Client: The target is a DUF6916 family protein from Oceanospirillales: MDNLDKNLFTEIINQAVSVDLPDGSGAAELVITEVESCSLNGDEWESFCVCLQGEDNCHLPQGTYQVSHAIFGTQDIFLSPKSPTDYEIIINRKKA
The starting nanobody is: EVQLVESGGGLVQAGGSLRLSCVASGITIGGFARAWYRQPPGNERDWVATITHIRTYYADSVKGRFTVSRDNAKNTLYLQMNSLEPEDTATYYCWDFFHQIWGQGTLVTVSS

In silico complex, binder last:
């Protein structure tokens, strides 16, 4: 969790992450397109948004998925659709 | 028993405004991504706007004119539509990305 920082995701912009499909039929590939800072109320926490784009036929429901990339291995990550083919991941972490 | 029910559609003159509502029952609306889509007569459903946990997103054709919001206490999603144009004429649908359900739709007609 702590190794999923903003700089890590920024380094892999334009690269694909693999998202395991929950029915076991394979994996979808989502390309990281943007990393943006978010501010939430709270003195000790920050958040950032990772934006991802899938293919035109990629319609993943909102939920938690096993997401893989060489830089962070496999992690359980909550994906929220933001449009028909695009997704966001919100990471909340304690400020250093 | 999970349902989304849209309301607020009607006939409005170009340049006018409408606010659509989508009331959810059997689910809580606050933690789940919800969207508005629209289906113009004789065309496919097009995405309009999404509200996620803390962010909103809009199709380019409605950006600056439409605003999506929600009221968690009323379990209701809203679409405020300003500066309406005849090309906004469509049946508007609420969509739940988590439960993958549609509402019944509410018709908006924008006259010139």
How does it sit?

Consultant: Every structure and binding effect here is a model's prediction, a plausible guess rather than a measurement. Numbering runs sequentially along each chain, without an antibody scheme.

In the binder's CDR2, T52 and Y57 hydrogen-bond to target E88, R55 forms salt bridges with E36 and E88, and T50 bonds to the backbone of K82. The backbones of binder A33 and F97 hold target Q62, while CDR3 side chains rest against the P61–Q62 loop and P81. Framework residues Y37 and W47 cover target P84.

Client: What happens with F32R and F97G together?

Consultant: That variant is far less likely to bind, by the model, and cannot be placed reliably. Binder F32, in CDR1, only grazes target Q62, whereas F97, in CDR3, lies against P81. Losing that ring could matter, as could the new charge, but the swaps cannot be separated.

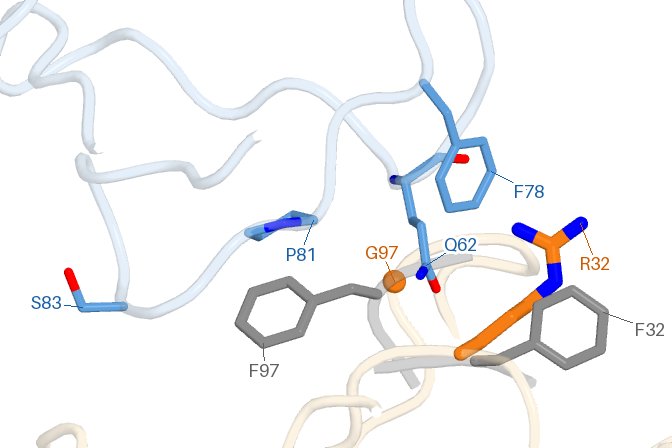
F32R and F97G laid onto the parent's pose near target Q62, F78, P81 and S83, with old side chains gray, new ones orange and target residues blue. Only one of the repeated predictions is pictured each time, with dashes for its possible hydrogen bonds; the text goes by what most predictions agree on, which may be fewer bonds.

Client: And T52N, in CDR2?

Consultant: It is computed to be unfavorable. The parent's threonine touches and hydrogen-bonds to target E88. Asparagine can donate hydrogen bonds too, but this variant has no dependable pose, so the contacts offer no explanation.

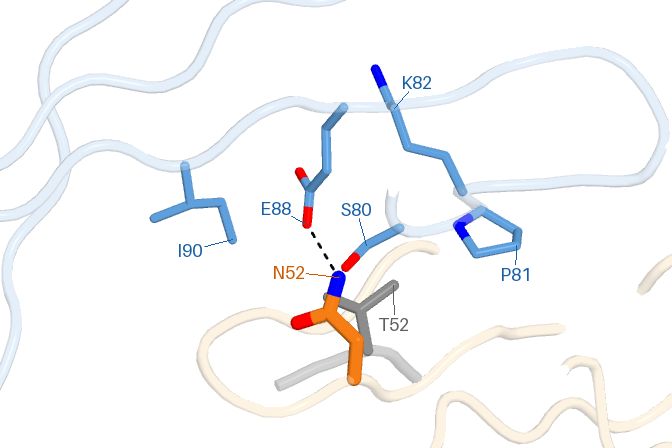
T52N beside target S80, P81, K82, E88 and I90.

Client: What about Y57S?

Consultant: Expect a much weaker binder. This CDR2 tyrosine lies against target K82 and E88 and hydrogen-bonds to the latter. With serine, the model finds no convincing arrangement; this parent may depend on the ring's reach.

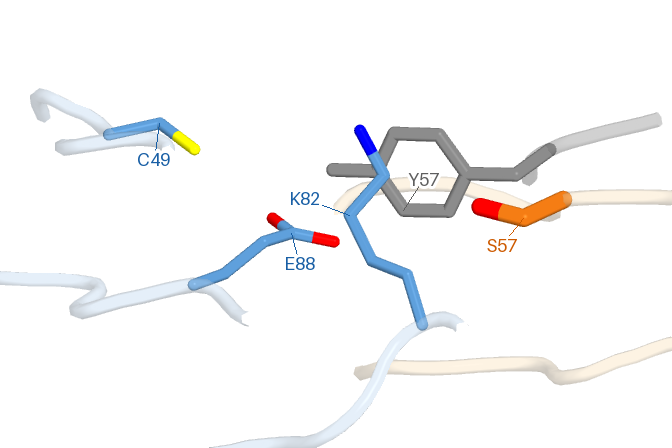
Y57S with target C49, K82 and E88.

Client: How does F32I fare?

Consultant: It is more likely to bind, by the model, and becomes the parent. Isoleucine, like phenylalanine, only brushes target Q62, so direct contacts do not explain the gain. A smaller, branched hydrophobic side chain may suit the shape of CDR1.

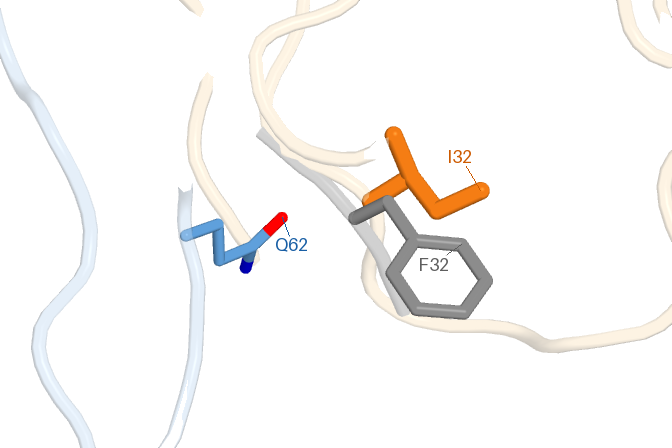
F32I next to target Q62.

Client: And F98W, in CDR3?

Consultant: The prediction is essentially unchanged, so the parent keeps F98. Both rings rest on target Q62, and the larger tryptophan also reaches F78. There appears to be room, but the extra contact brings no evident benefit.

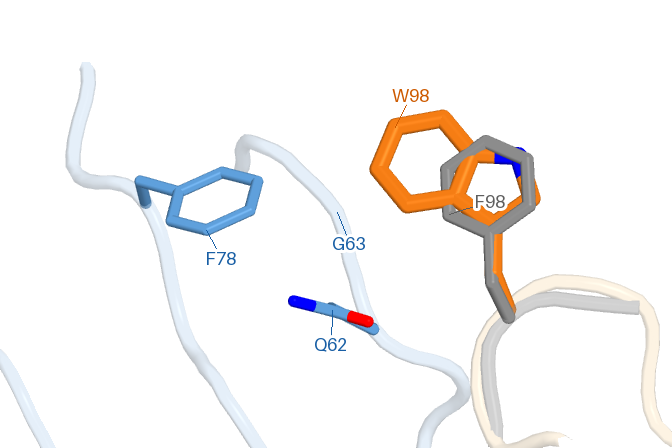
F98W near target Q62, G63 and F78.

Client: What does Y57R do?

Consultant: It is computed to be strongly unfavorable, with no trustworthy pose. Arginine might in principle pair with target E88, but it also brings positive charge near K82. In this parent it apparently cannot replace tyrosine's flat ring and hydroxyl.

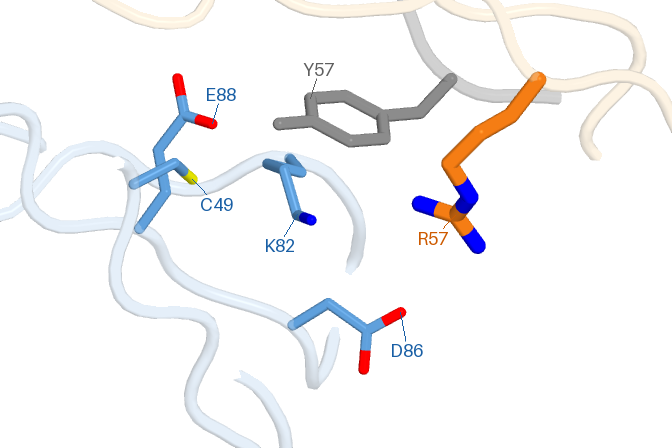
Y57R among target C49, K82, D86 and E88.

Client: And R55V, also in CDR2?

Consultant: This variant is expected to bind far more weakly, and its placement is uncertain. Binder R55 bridges target E36 and E88 and leans on C49. Short, uncharged valine cannot form salt bridges, which probably leaves both acids without their partner.

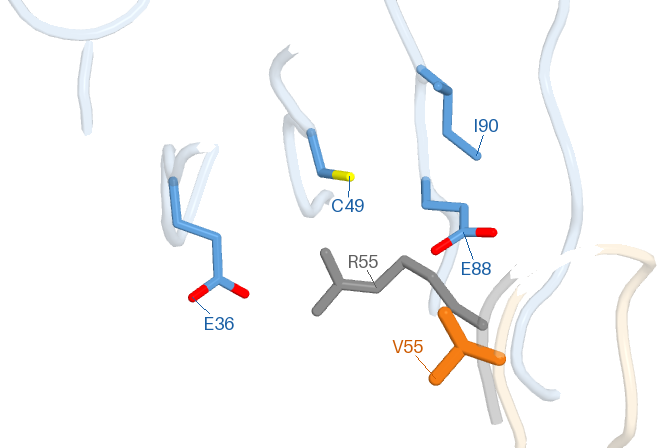
R55V facing target E36, C49, E88 and I90.

Client: What about its neighbor, with I54L?

Consultant: Binding becomes less likely, by the model. In the current parent, I54 rests against target I90, and leucine does too. The contacts do not explain the loss, though isoleucine's branching close to the backbone may fit better.

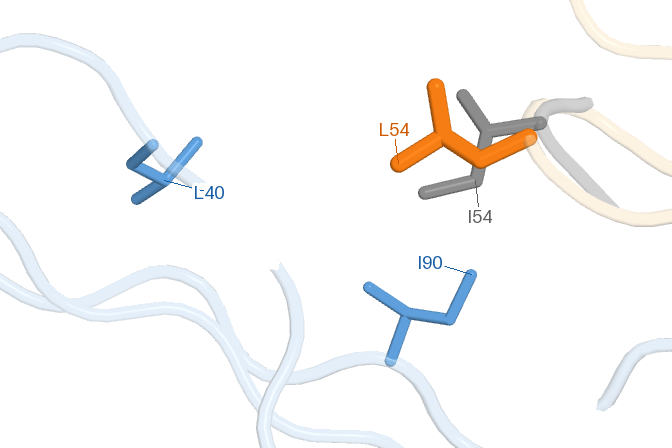
I54L with target L40 and I90.

Client: Suppose R55G and F97V are combined?

Consultant: The pair is computed to be very unfavorable, and the model cannot settle on a pose. It removes both the charge that meets target E36 and E88 and the ring that covers P81. Either loss could be responsible.

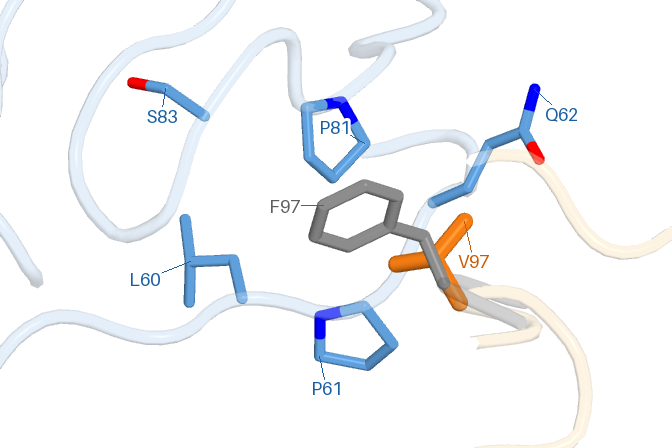
F97V, with the variant laid onto the parent's pose, near target L60, P61, Q62, P81 and S83.

Client: And F97H alone?

Consultant: A far weaker binder is expected, again without a reliable placement. Binder F97 bonds backbone to backbone with target Q62 and sets its ring against P81. Histidine is aromatic but smaller and more polar, and probably covers the nonpolar proline poorly.

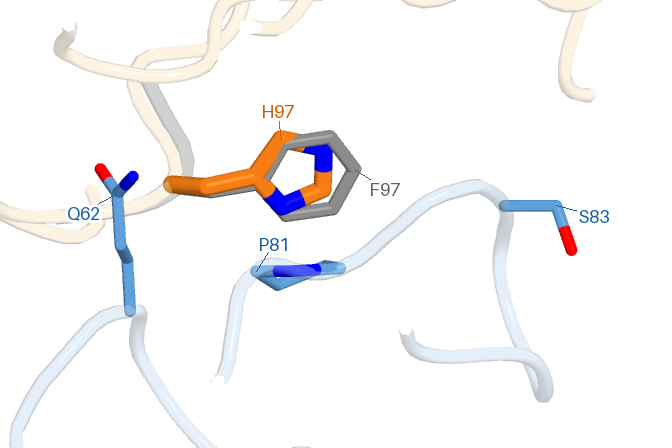
F97H beside target Q62, P81 and S83.

Client: What does T52N do in the parent carrying I32?

Consultant: Here it is computed to be favorable, and it is carried forward. Asparagine keeps threonine's hydrogen bond to target E88 and adds one to the backbone of P81. Binder H53 now touches target F78 and bonds to S80, and I54 meets E88, although R55 leaves C49.

The longer amide seems to span two partners and seat CDR2 more closely. Only F32I distinguishes this from the earlier T52N variant, so the predicted effect depends on context, for reasons the contacts do not reveal.

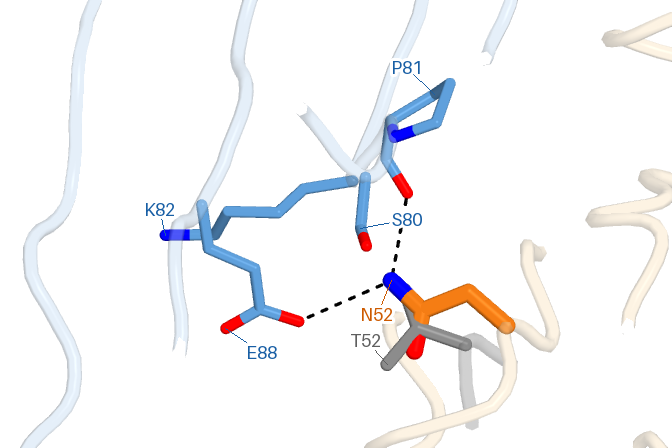
T52N with target S80, P81, K82 and E88.

Client: What about G31R, in CDR1?

Consultant: It is much less likely to bind, by the model. The parent's G31 makes a backbone hydrogen bond to target Q62, and arginine retains it, so that contact does not explain the drop. The loop may need glycine's small size or backbone freedom.

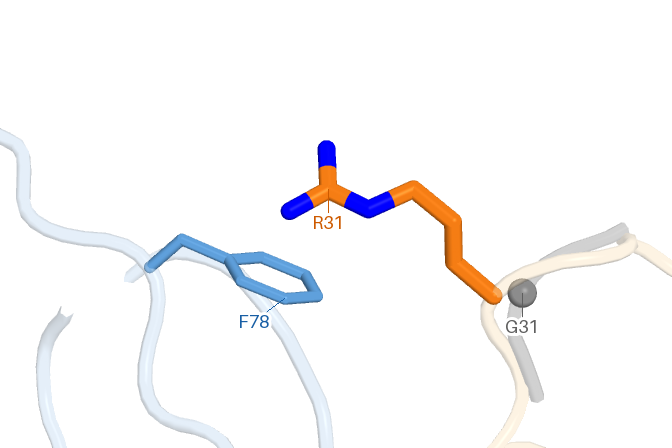
G31R near target F78.

Client: And F97Y?

Consultant: The expectation is a weaker binder. Tyrosine preserves the backbone bond to target Q62 and the contact with P81. Elsewhere, binder R55 regains target C49, but Y37 loses P84, N52 loses its bond to P81, and H53 leaves F78. The added hydroxyl may nudge the whole binder out of position.

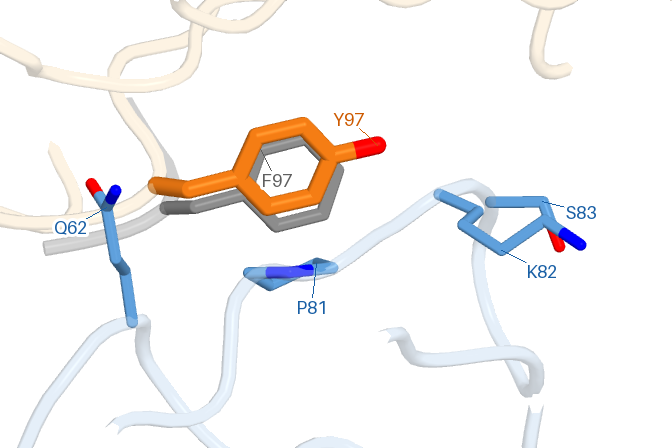
F97Y among target Q62, P81, K82 and S83.

Client: How does N52S compare?

Consultant: It is computed to be highly unfavorable. Serine still bonds to target E88, but no longer to the P81 backbone. Binder H53 loses target F78 and S80, and I54 loses E88. Like threonine, serine seems too short to hold both partners.

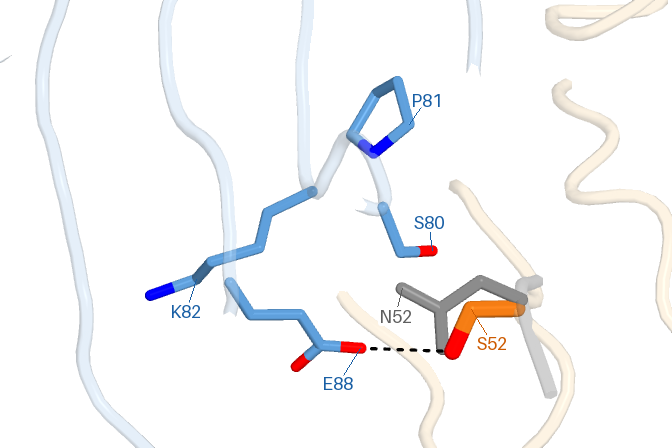
N52S beside target S80, P81, K82 and E88.

Client: What about R34F together with Y57S?

Consultant: This variant is expected to be a stronger binder and becomes the parent. Position 34, in CDR1, has no consistent target contact as either residue. S57 gives up tyrosine's hold on target E88 and only skims K82, while binder N52 gains contact with S80 and R55 lies against E88.

Neither swap can be credited alone. Y57S was very unfavorable in the starting design, but positions 32, 34 and 52 all differ now. Perhaps the reseated CDR2 makes the tyrosine dispensable.

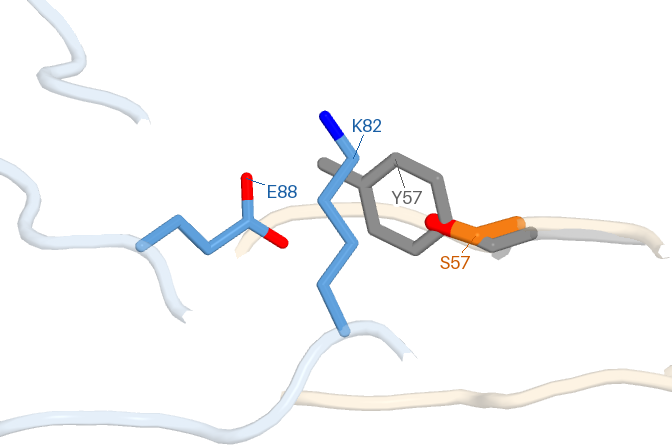
Y57S with target K82 and E88.

Client: And I32N?

Consultant: By the model it is less likely to bind, so I32 stays. Where isoleucine just grazes target Q62, asparagine presses against it and forms a hydrogen bond, but binder G31 loses its backbone bond to that same residue. The new bond may come at the expense of a better one.

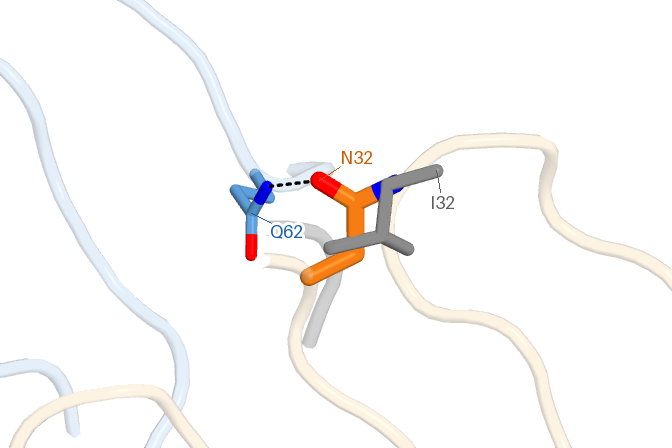
I32N next to target Q62.

Client: Which design comes out best overall?

Consultant: The one carrying F32I, R34F, T52N and Y57S: EVQLVESGGGLVQAGGSLRLSCVASGITIGGIAFAWYRQPPGNERDWVATINHIRTSYADSVKGRFTVSRDNAKNTLYLQMNSLEPEDTATYYCWDFFHQIWGQGTLVTVSS
It is far more likely to bind than the start, by the model, though its interface is predicted with only moderate confidence.

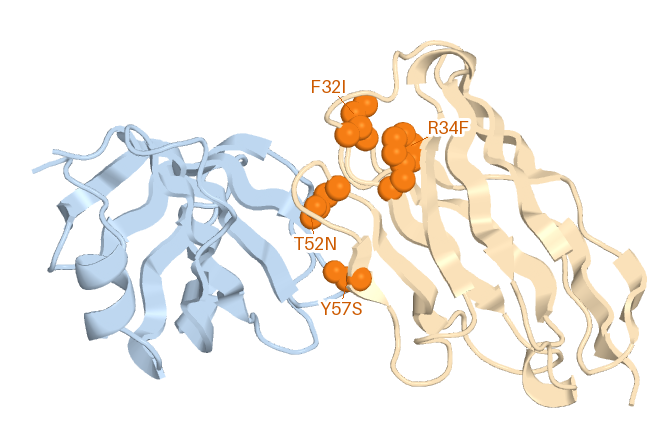
The final complex, with the target pale blue, the binder pale orange and side chains that differ from the start as orange spheres.

Client: So what does this target want from a binder?

Consultant: The predictions favor a grip on two areas. At the target's Q62 loop, they favor backbone hydrogen bonds from binder positions 31, 33 and 97, with glycine at 31, isoleucine at 32 and phenylalanine at 97 covering nearby P81. Position 98 accepts phenylalanine or tryptophan.

Along the target's strands, they favor arginine at binder position 55 for E36 and E88, isoleucine at 54 against I90, and, with I32 present, asparagine at 52 linking P81 and E88. Binder H53 meets target F78 and S80, while T50 and W47 cover the K82–P84 loop, though none of those three is varied. Serine at 57 is favored only alongside I32, F34 and N52.

The predictions argue against removing the charge at 55, putting more polar rings at 97 or arginine at 31 or 57, shortening 52 to serine, and gaining a side-chain bond to Q62 at the cost of a backbone one.